# Reshaping a nanobody against a Flavobterium zinc ribbon protein

A glutamate on a loop between helices marked this site on the target, a putative zinc ribbon domain-containing protein from Flavobacterium. All structures and binding changes here were computed predictions, not experimental observations.

Target sequence: MENKILCQSCGMPLDTEAVKGTEKNGLKNNEYCKYCYENGAFKDSNMNLDEMRNNVKNQMKKLELHENAIQKAVNILPMLKRWKS

Starting nanobody, numbered sequentially along its chain: EVQLVESGGGVVQPGGSLRLSCAASGFSFYVARDYWYRQAAGIERELIAAITGAGRTNYVDSVKGRFTISRDNSENTMYLQMNSLRAEDTGLYYCARLSVAIIPVVGKVIGELSWGQGTLVTVSS

That glutamate, target Glu64, was held by the nanobody's CDR2. CDR1 lay against target Pro13, Met60 and Leu65, while CDR3 covered a largely hydrophobic surface including Met12, Tyr35 and Met52. In each contact below, the binder residue comes first and its target partners follow.

## Round 1: A32R, A101R, K108E

Ala32 in CDR1 only grazed Leu65. In CDR3, Ala101 brushed Met12 and Lys108 had no steady partner. Predicted binding improved, and this became the baseline. Arg32 packed against Leu63, Arg101 formed a salt bridge with Asp15, and Glu108 skimmed Tyr35. The longer arginines probably reached surface that alanine could not, though no mutation was tested alone.

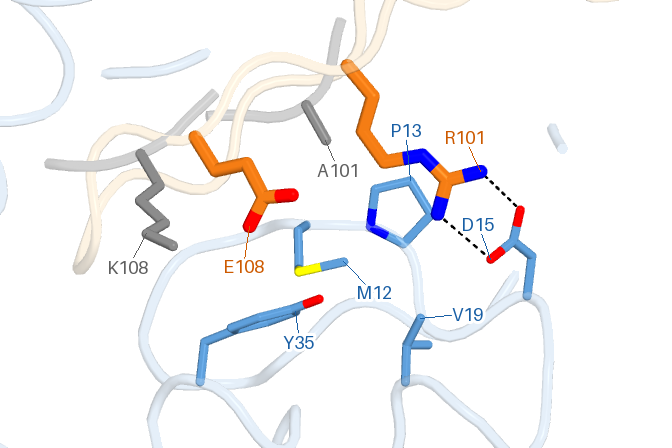
A101R and K108E near target Met12, Asp15 and Tyr35, with old side chains gray, new ones orange and target residues blue. Dashes in these pictures mark polar contacts in a single prediction; the text goes by what most predictions agree on, which may be fewer bonds.

## Round 2: R101N, I103T, P104N

In CDR3, Arg101 had paired with Asp15, Ile103 had covered Met12 and Tyr35, and Pro104 had met Cys10 and Val56. The variant was a poorer predicted binder. Thr103 and Asn104 kept those packing partners, but Asn101 settled on Pro13. Losing the salt bridge or proline's rigidity may have been responsible.

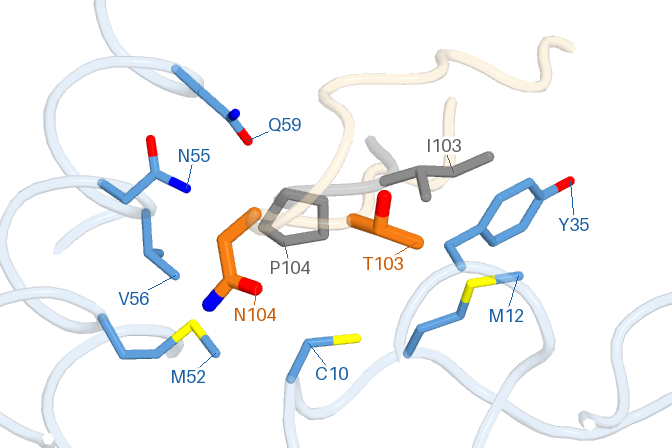
P104N and I103T near target Cys10, Met12, Tyr35 and Val56.

## Round 3: Y30A, R33L, I103V

Tyr30 in CDR1 had rested on Met60, Leu65 and Ala69, and Ile103 on Met12 and Tyr35, while Arg33 lacked a steady contact. Predicted binding was greatly reduced. No reliable pose emerged, so lost aromatic packing was only a plausible explanation.

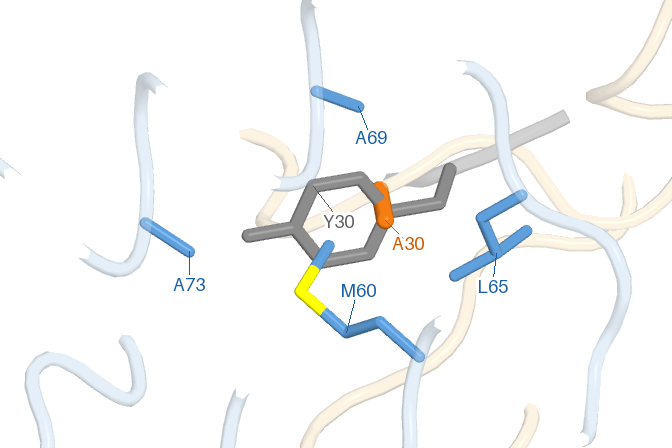
Y30A beside target Met60, Leu65 and Ala69.

## Round 4: Y30D, I103V, V109L

Tyr30 and Ile103 began with those same partners, and Val109 in CDR3 touched Leu63. The mutations were predicted to diminish binding sharply. The complex could not be placed confidently, but a carboxylate would probably suit the tyrosine's hydrophobic patch poorly.

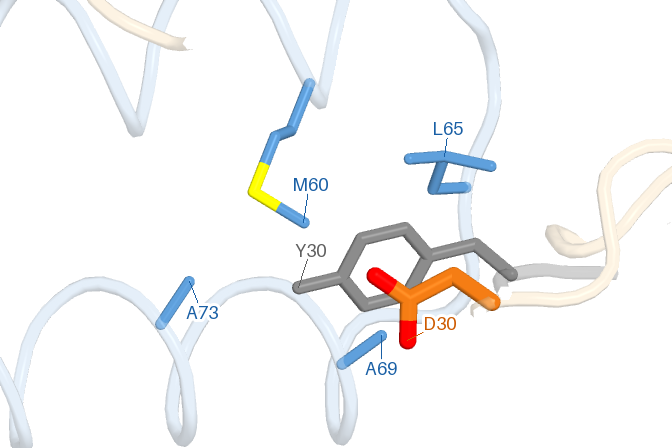
Y30D beside target Met60, Leu65 and Ala69.

## Round 5: F29Y, G53S, I103G

Phe29 in CDR1 had touched Pro13, Gly53 in CDR2 had hydrogen-bonded to Glu64 backbone to backbone, and Ile103 had covered Met12 and Tyr35. Predicted binding was reduced. Tyr29 gained a hydrogen bond to Asp15 and Ser53 bonded to the His66 backbone, but Gly103 made only glancing contact. The new bonds apparently did not repay the lost packing and backbone pairing.

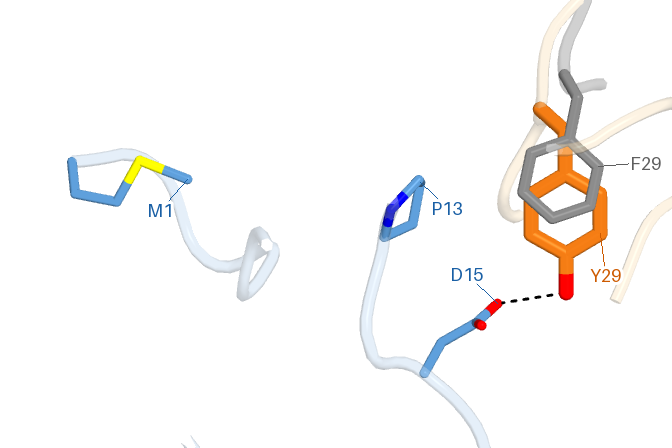
F29Y near target Pro13 and Asp15.

## Round 6: R32T, A54N, R101H

Arg32 had leaned on Leu63, Ala54 in CDR2 had bonded to the Glu64 backbone, and Arg101 had paired with Asp15. This gave a poorer predicted binder. Thr32 and Asn54 preserved those contacts, whereas His101 lay on Met12 without the salt bridge, the likeliest cost.

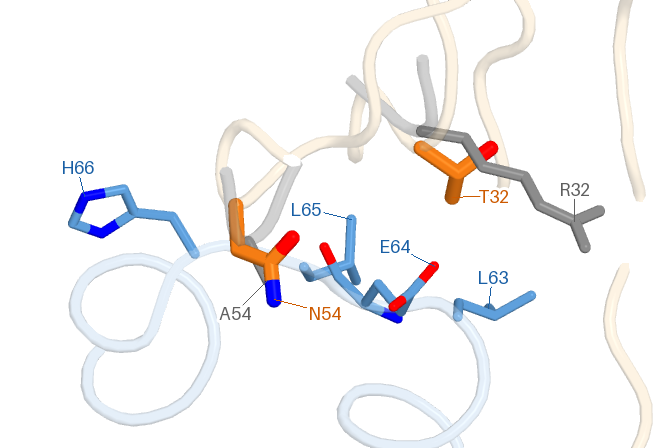
A54N and R32T along target Leu63, Glu64 and Leu65.

## Round 7: T52R, A54H, R56N

These CDR2 residues had all engaged Glu64, Arg56 through a salt bridge. The change was predicted to diminish binding. His54 kept the backbone bond, but Arg52 hardly reached Glu64 and Asn56 lost steady contact. Moving the positive charge apparently failed to replace the original pairing.

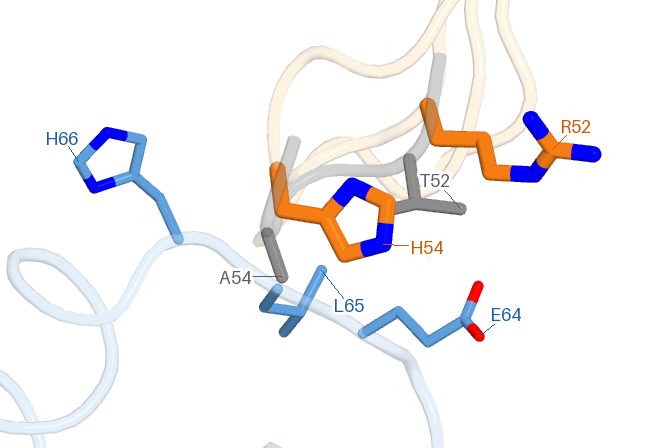
A54H and T52R near target Glu64 and His66.

## Round 8: I102M, I103N, V105H

In CDR3, Ile102 had contacted Met60, Ile103 had covered Met12 and Tyr35, and Val105 had touched Met52. Predicted binding improved greatly, making this the new baseline. Met102 spanned Met60 and Leu63, and Asn103 kept isoleucine's partners. His105 nestled against Tyr35, Cys36, Asp44 and Met47, hydrogen-bonding to Asp44. Elsewhere, framework Asn73 and Glu75 reached His66. A polar ring and a flexible methionine plausibly fitted this mixed surface better than branched aliphatic side chains.

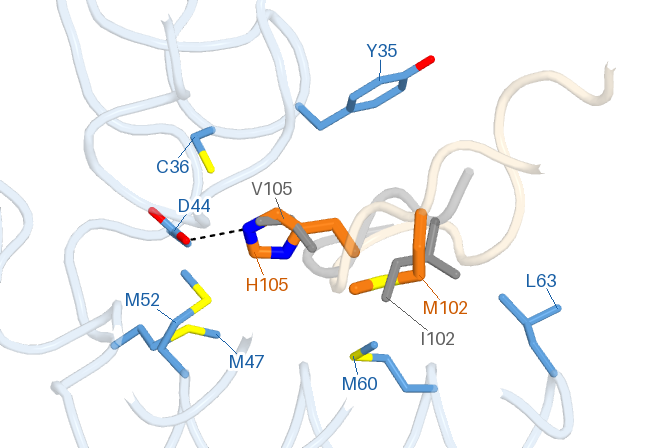
V105H and I102M among target Tyr35, Asp44, Met47, Met60 and Leu63.

## Round 9: V31T, G53S, H105V

Val31 in CDR1 had grazed Leu65, Gly53 had bonded to Glu64, and His105 to Asp44. The result was a much poorer predicted binder. Its pose was uncertain, leaving the missing histidine a suspect only.

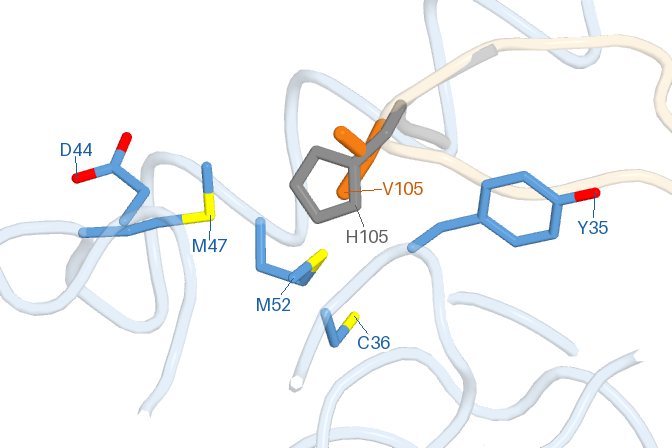
H105V near target Tyr35, Asp44 and Met47.

## Round 10: M102I, N103A, H105V

Met102 had spanned Met60 and Leu63, Asn103 had met Met12 and Tyr35, and His105 had bonded to Asp44. Predicted binding fell steeply. Ile102 retained its partners, but Ala103 lost Met12, and Val105 touched Asp44 and Met52 with no hydrogen bond. The smaller side chains probably left this surface underfilled.

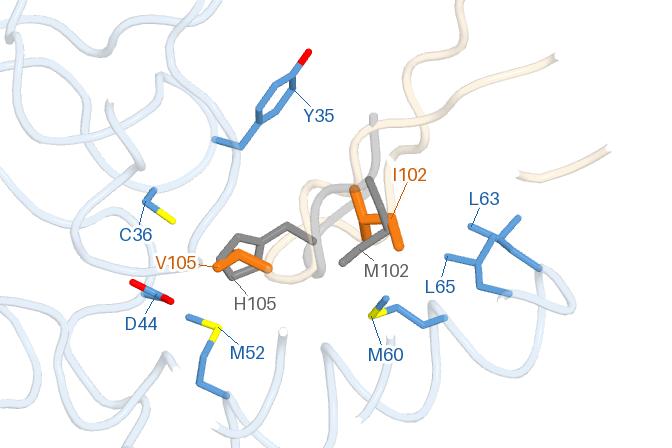
H105V and M102I near target Asp44, Met52, Met60 and Leu63.

## Round 11: G53N, G107S, E108W

Gly53 had paired with the Glu64 backbone. In CDR3, Gly107 had brushed Gln59 and Leu63, and Glu108 had rested on Leu63. These mutations were predicted to diminish binding severely. Added bulk or lost glycine flexibility might have mattered, but there was no trustworthy pose to explain it.

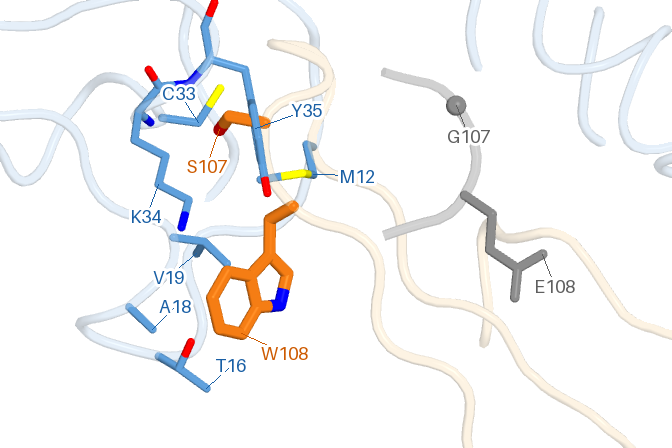
E108W and G107S, laid onto the baseline's pose, near target Val19, Lys34 and Tyr35.

## Round 12: M102I, N103P, G111A

Met102 had covered Met60 and Leu63, Asn103 had touched Met12 and Tyr35, and Gly111 in CDR3 had no steady partner. Predicted binding was greatly reduced. Ile102 shifted to Gln59 and Leu65, Pro103 kept only Tyr35, and Ala111 stayed unengaged. Proline may have distorted the loop.

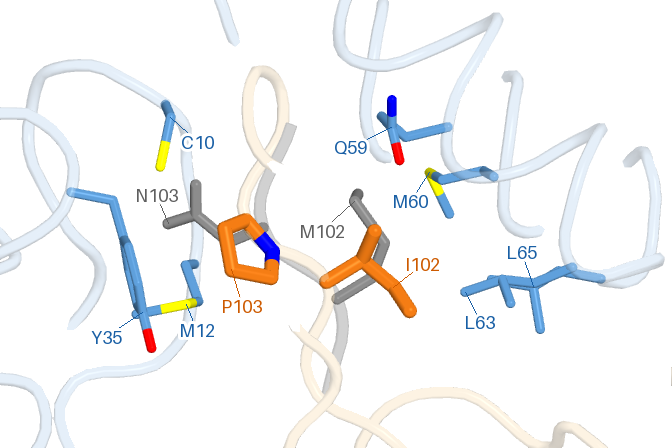
M102I and N103P near target Tyr35, Gln59, Met60 and Leu65.

## Round 13: R32P, G53S, N103G

Arg32 had hydrogen-bonded to the Leu63 backbone and Gly53 to that of Glu64, while Asn103 lay on Met12 and Tyr35. The variant was a far poorer predicted binder. No dependable pose was found, though each mutation could have altered its loop's backbone preferences.

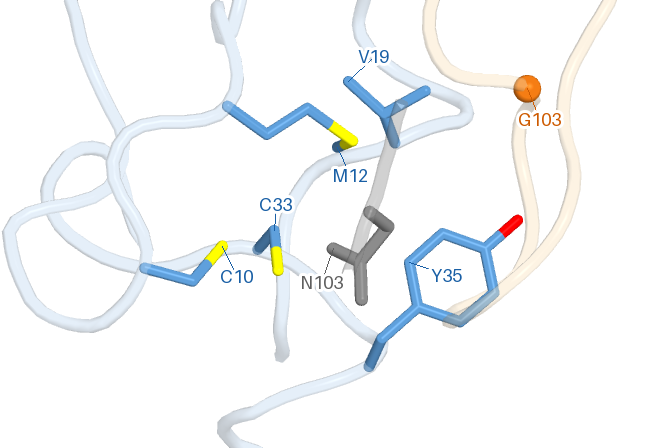
N103G, laid onto the baseline's pose, near target Met12 and Tyr35.

## Round 14: R32A, M102I, H105V

Arg32 and Met102 had both contacted Leu63, and His105 had bonded to Asp44. Restoring the starting residues sharply reduced predicted binding. Ile102 still covered Met60 and Leu63, but Ala32 made only faint contact and Val105 lost Tyr35, Cys36 and the hydrogen bond. The latter two positions seemed the likelier causes.

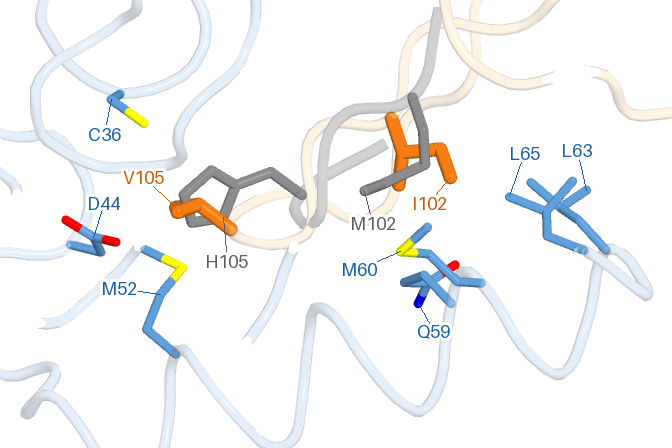
H105V and M102I near target Cys36, Asp44, Met60 and Leu63.

## Round 15: F29P, T52A, V109D

Phe29 had rested on Pro13, Thr52 had hydrogen-bonded to Glu64, and Val109 had touched Tyr35. Binding was predicted to diminish greatly. Pro29 disengaged, Ala52 packed without the bond, and Asp109 merely skimmed Leu63. Losses across all the CDRs probably added up.

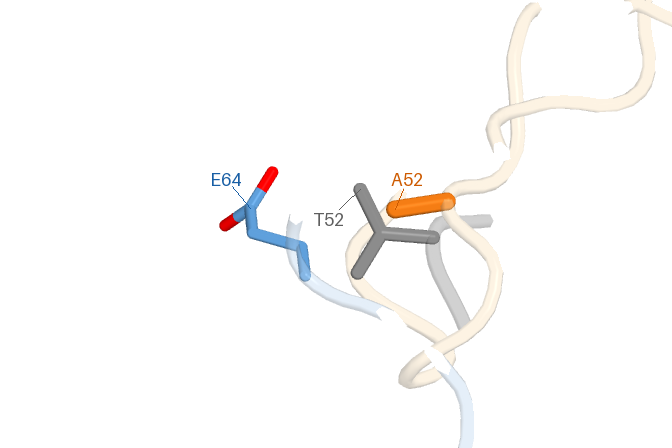
T52A beside target Glu64.

## Round 16: R32P, N103A, H105V

Arg32 had bonded to Leu63, Asn103 had covered Met12 and Tyr35, and His105 had bonded to Asp44. Predicted binding was reduced. Pro32 lay on Leu63 and Leu65, Ala103 kept only Tyr35, and Val105 only Asp44. Arg33 picked up the Leu63 backbone and a salt bridge to Glu64, perhaps cushioning the CDR3 losses.

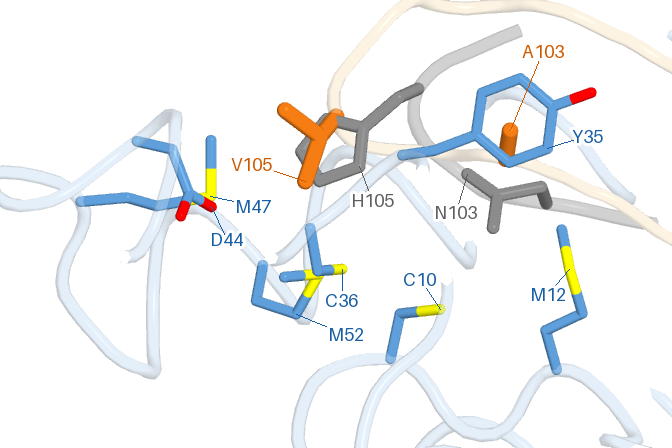
H105V and N103A near target Met12, Tyr35 and Asp44.

## What this target wanted

The best design came from round 8 and carried A32R, A101R, I102M, I103N, V105H and K108E. It was a far better predicted binder than the start, with a moderately confident interface.

Final sequence: EVQLVESGGGVVQPGGSLRLSCAASGFSFYVRRDYWYRQAAGIERELIAAITGAGRTNYVDSVKGRFTISRDNSENTMYLQMNSLRAEDTGLYYCARLSVRMNPHVGEVIGELSWGQGTLVTVSS

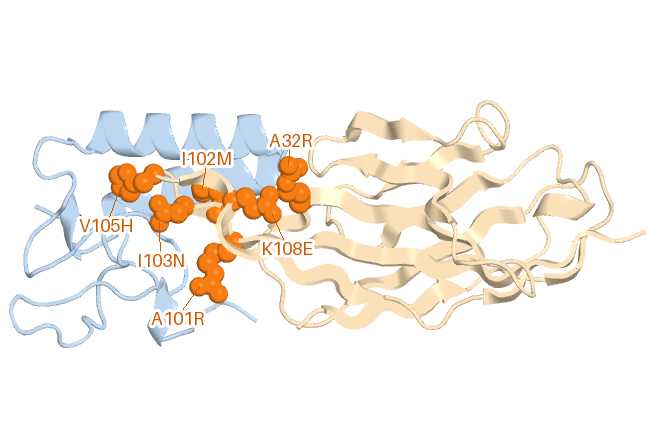
The final complex, with the target pale blue, the binder pale orange and side chains that differ from the start as orange spheres.

Because mutations came in groups, individual preferences remained inferences. In CDR3, the predictions favored a positive charge at 101 for target Asp15, a flexible hydrophobe at 102 for Met60 and Leu63, and a hydrogen-bonding ring at 105 for Asp44 and its neighbors. Position 103 could be polar, but seemed to need enough reach for Met12 and Tyr35.

In CDR1, they favored aromatics at 29 and 30 against target Pro13 and the Met60 patch, with arginine at 32 beside Leu63. In CDR2, Thr52, the backbones of Gly53 and Ala54, and Arg56 held target Glu64. The predictions disfavored combinations that removed either salt bridge, replaced binder Tyr30 or His105, enlarged Gly53, or introduced proline at 29, 32 or 103.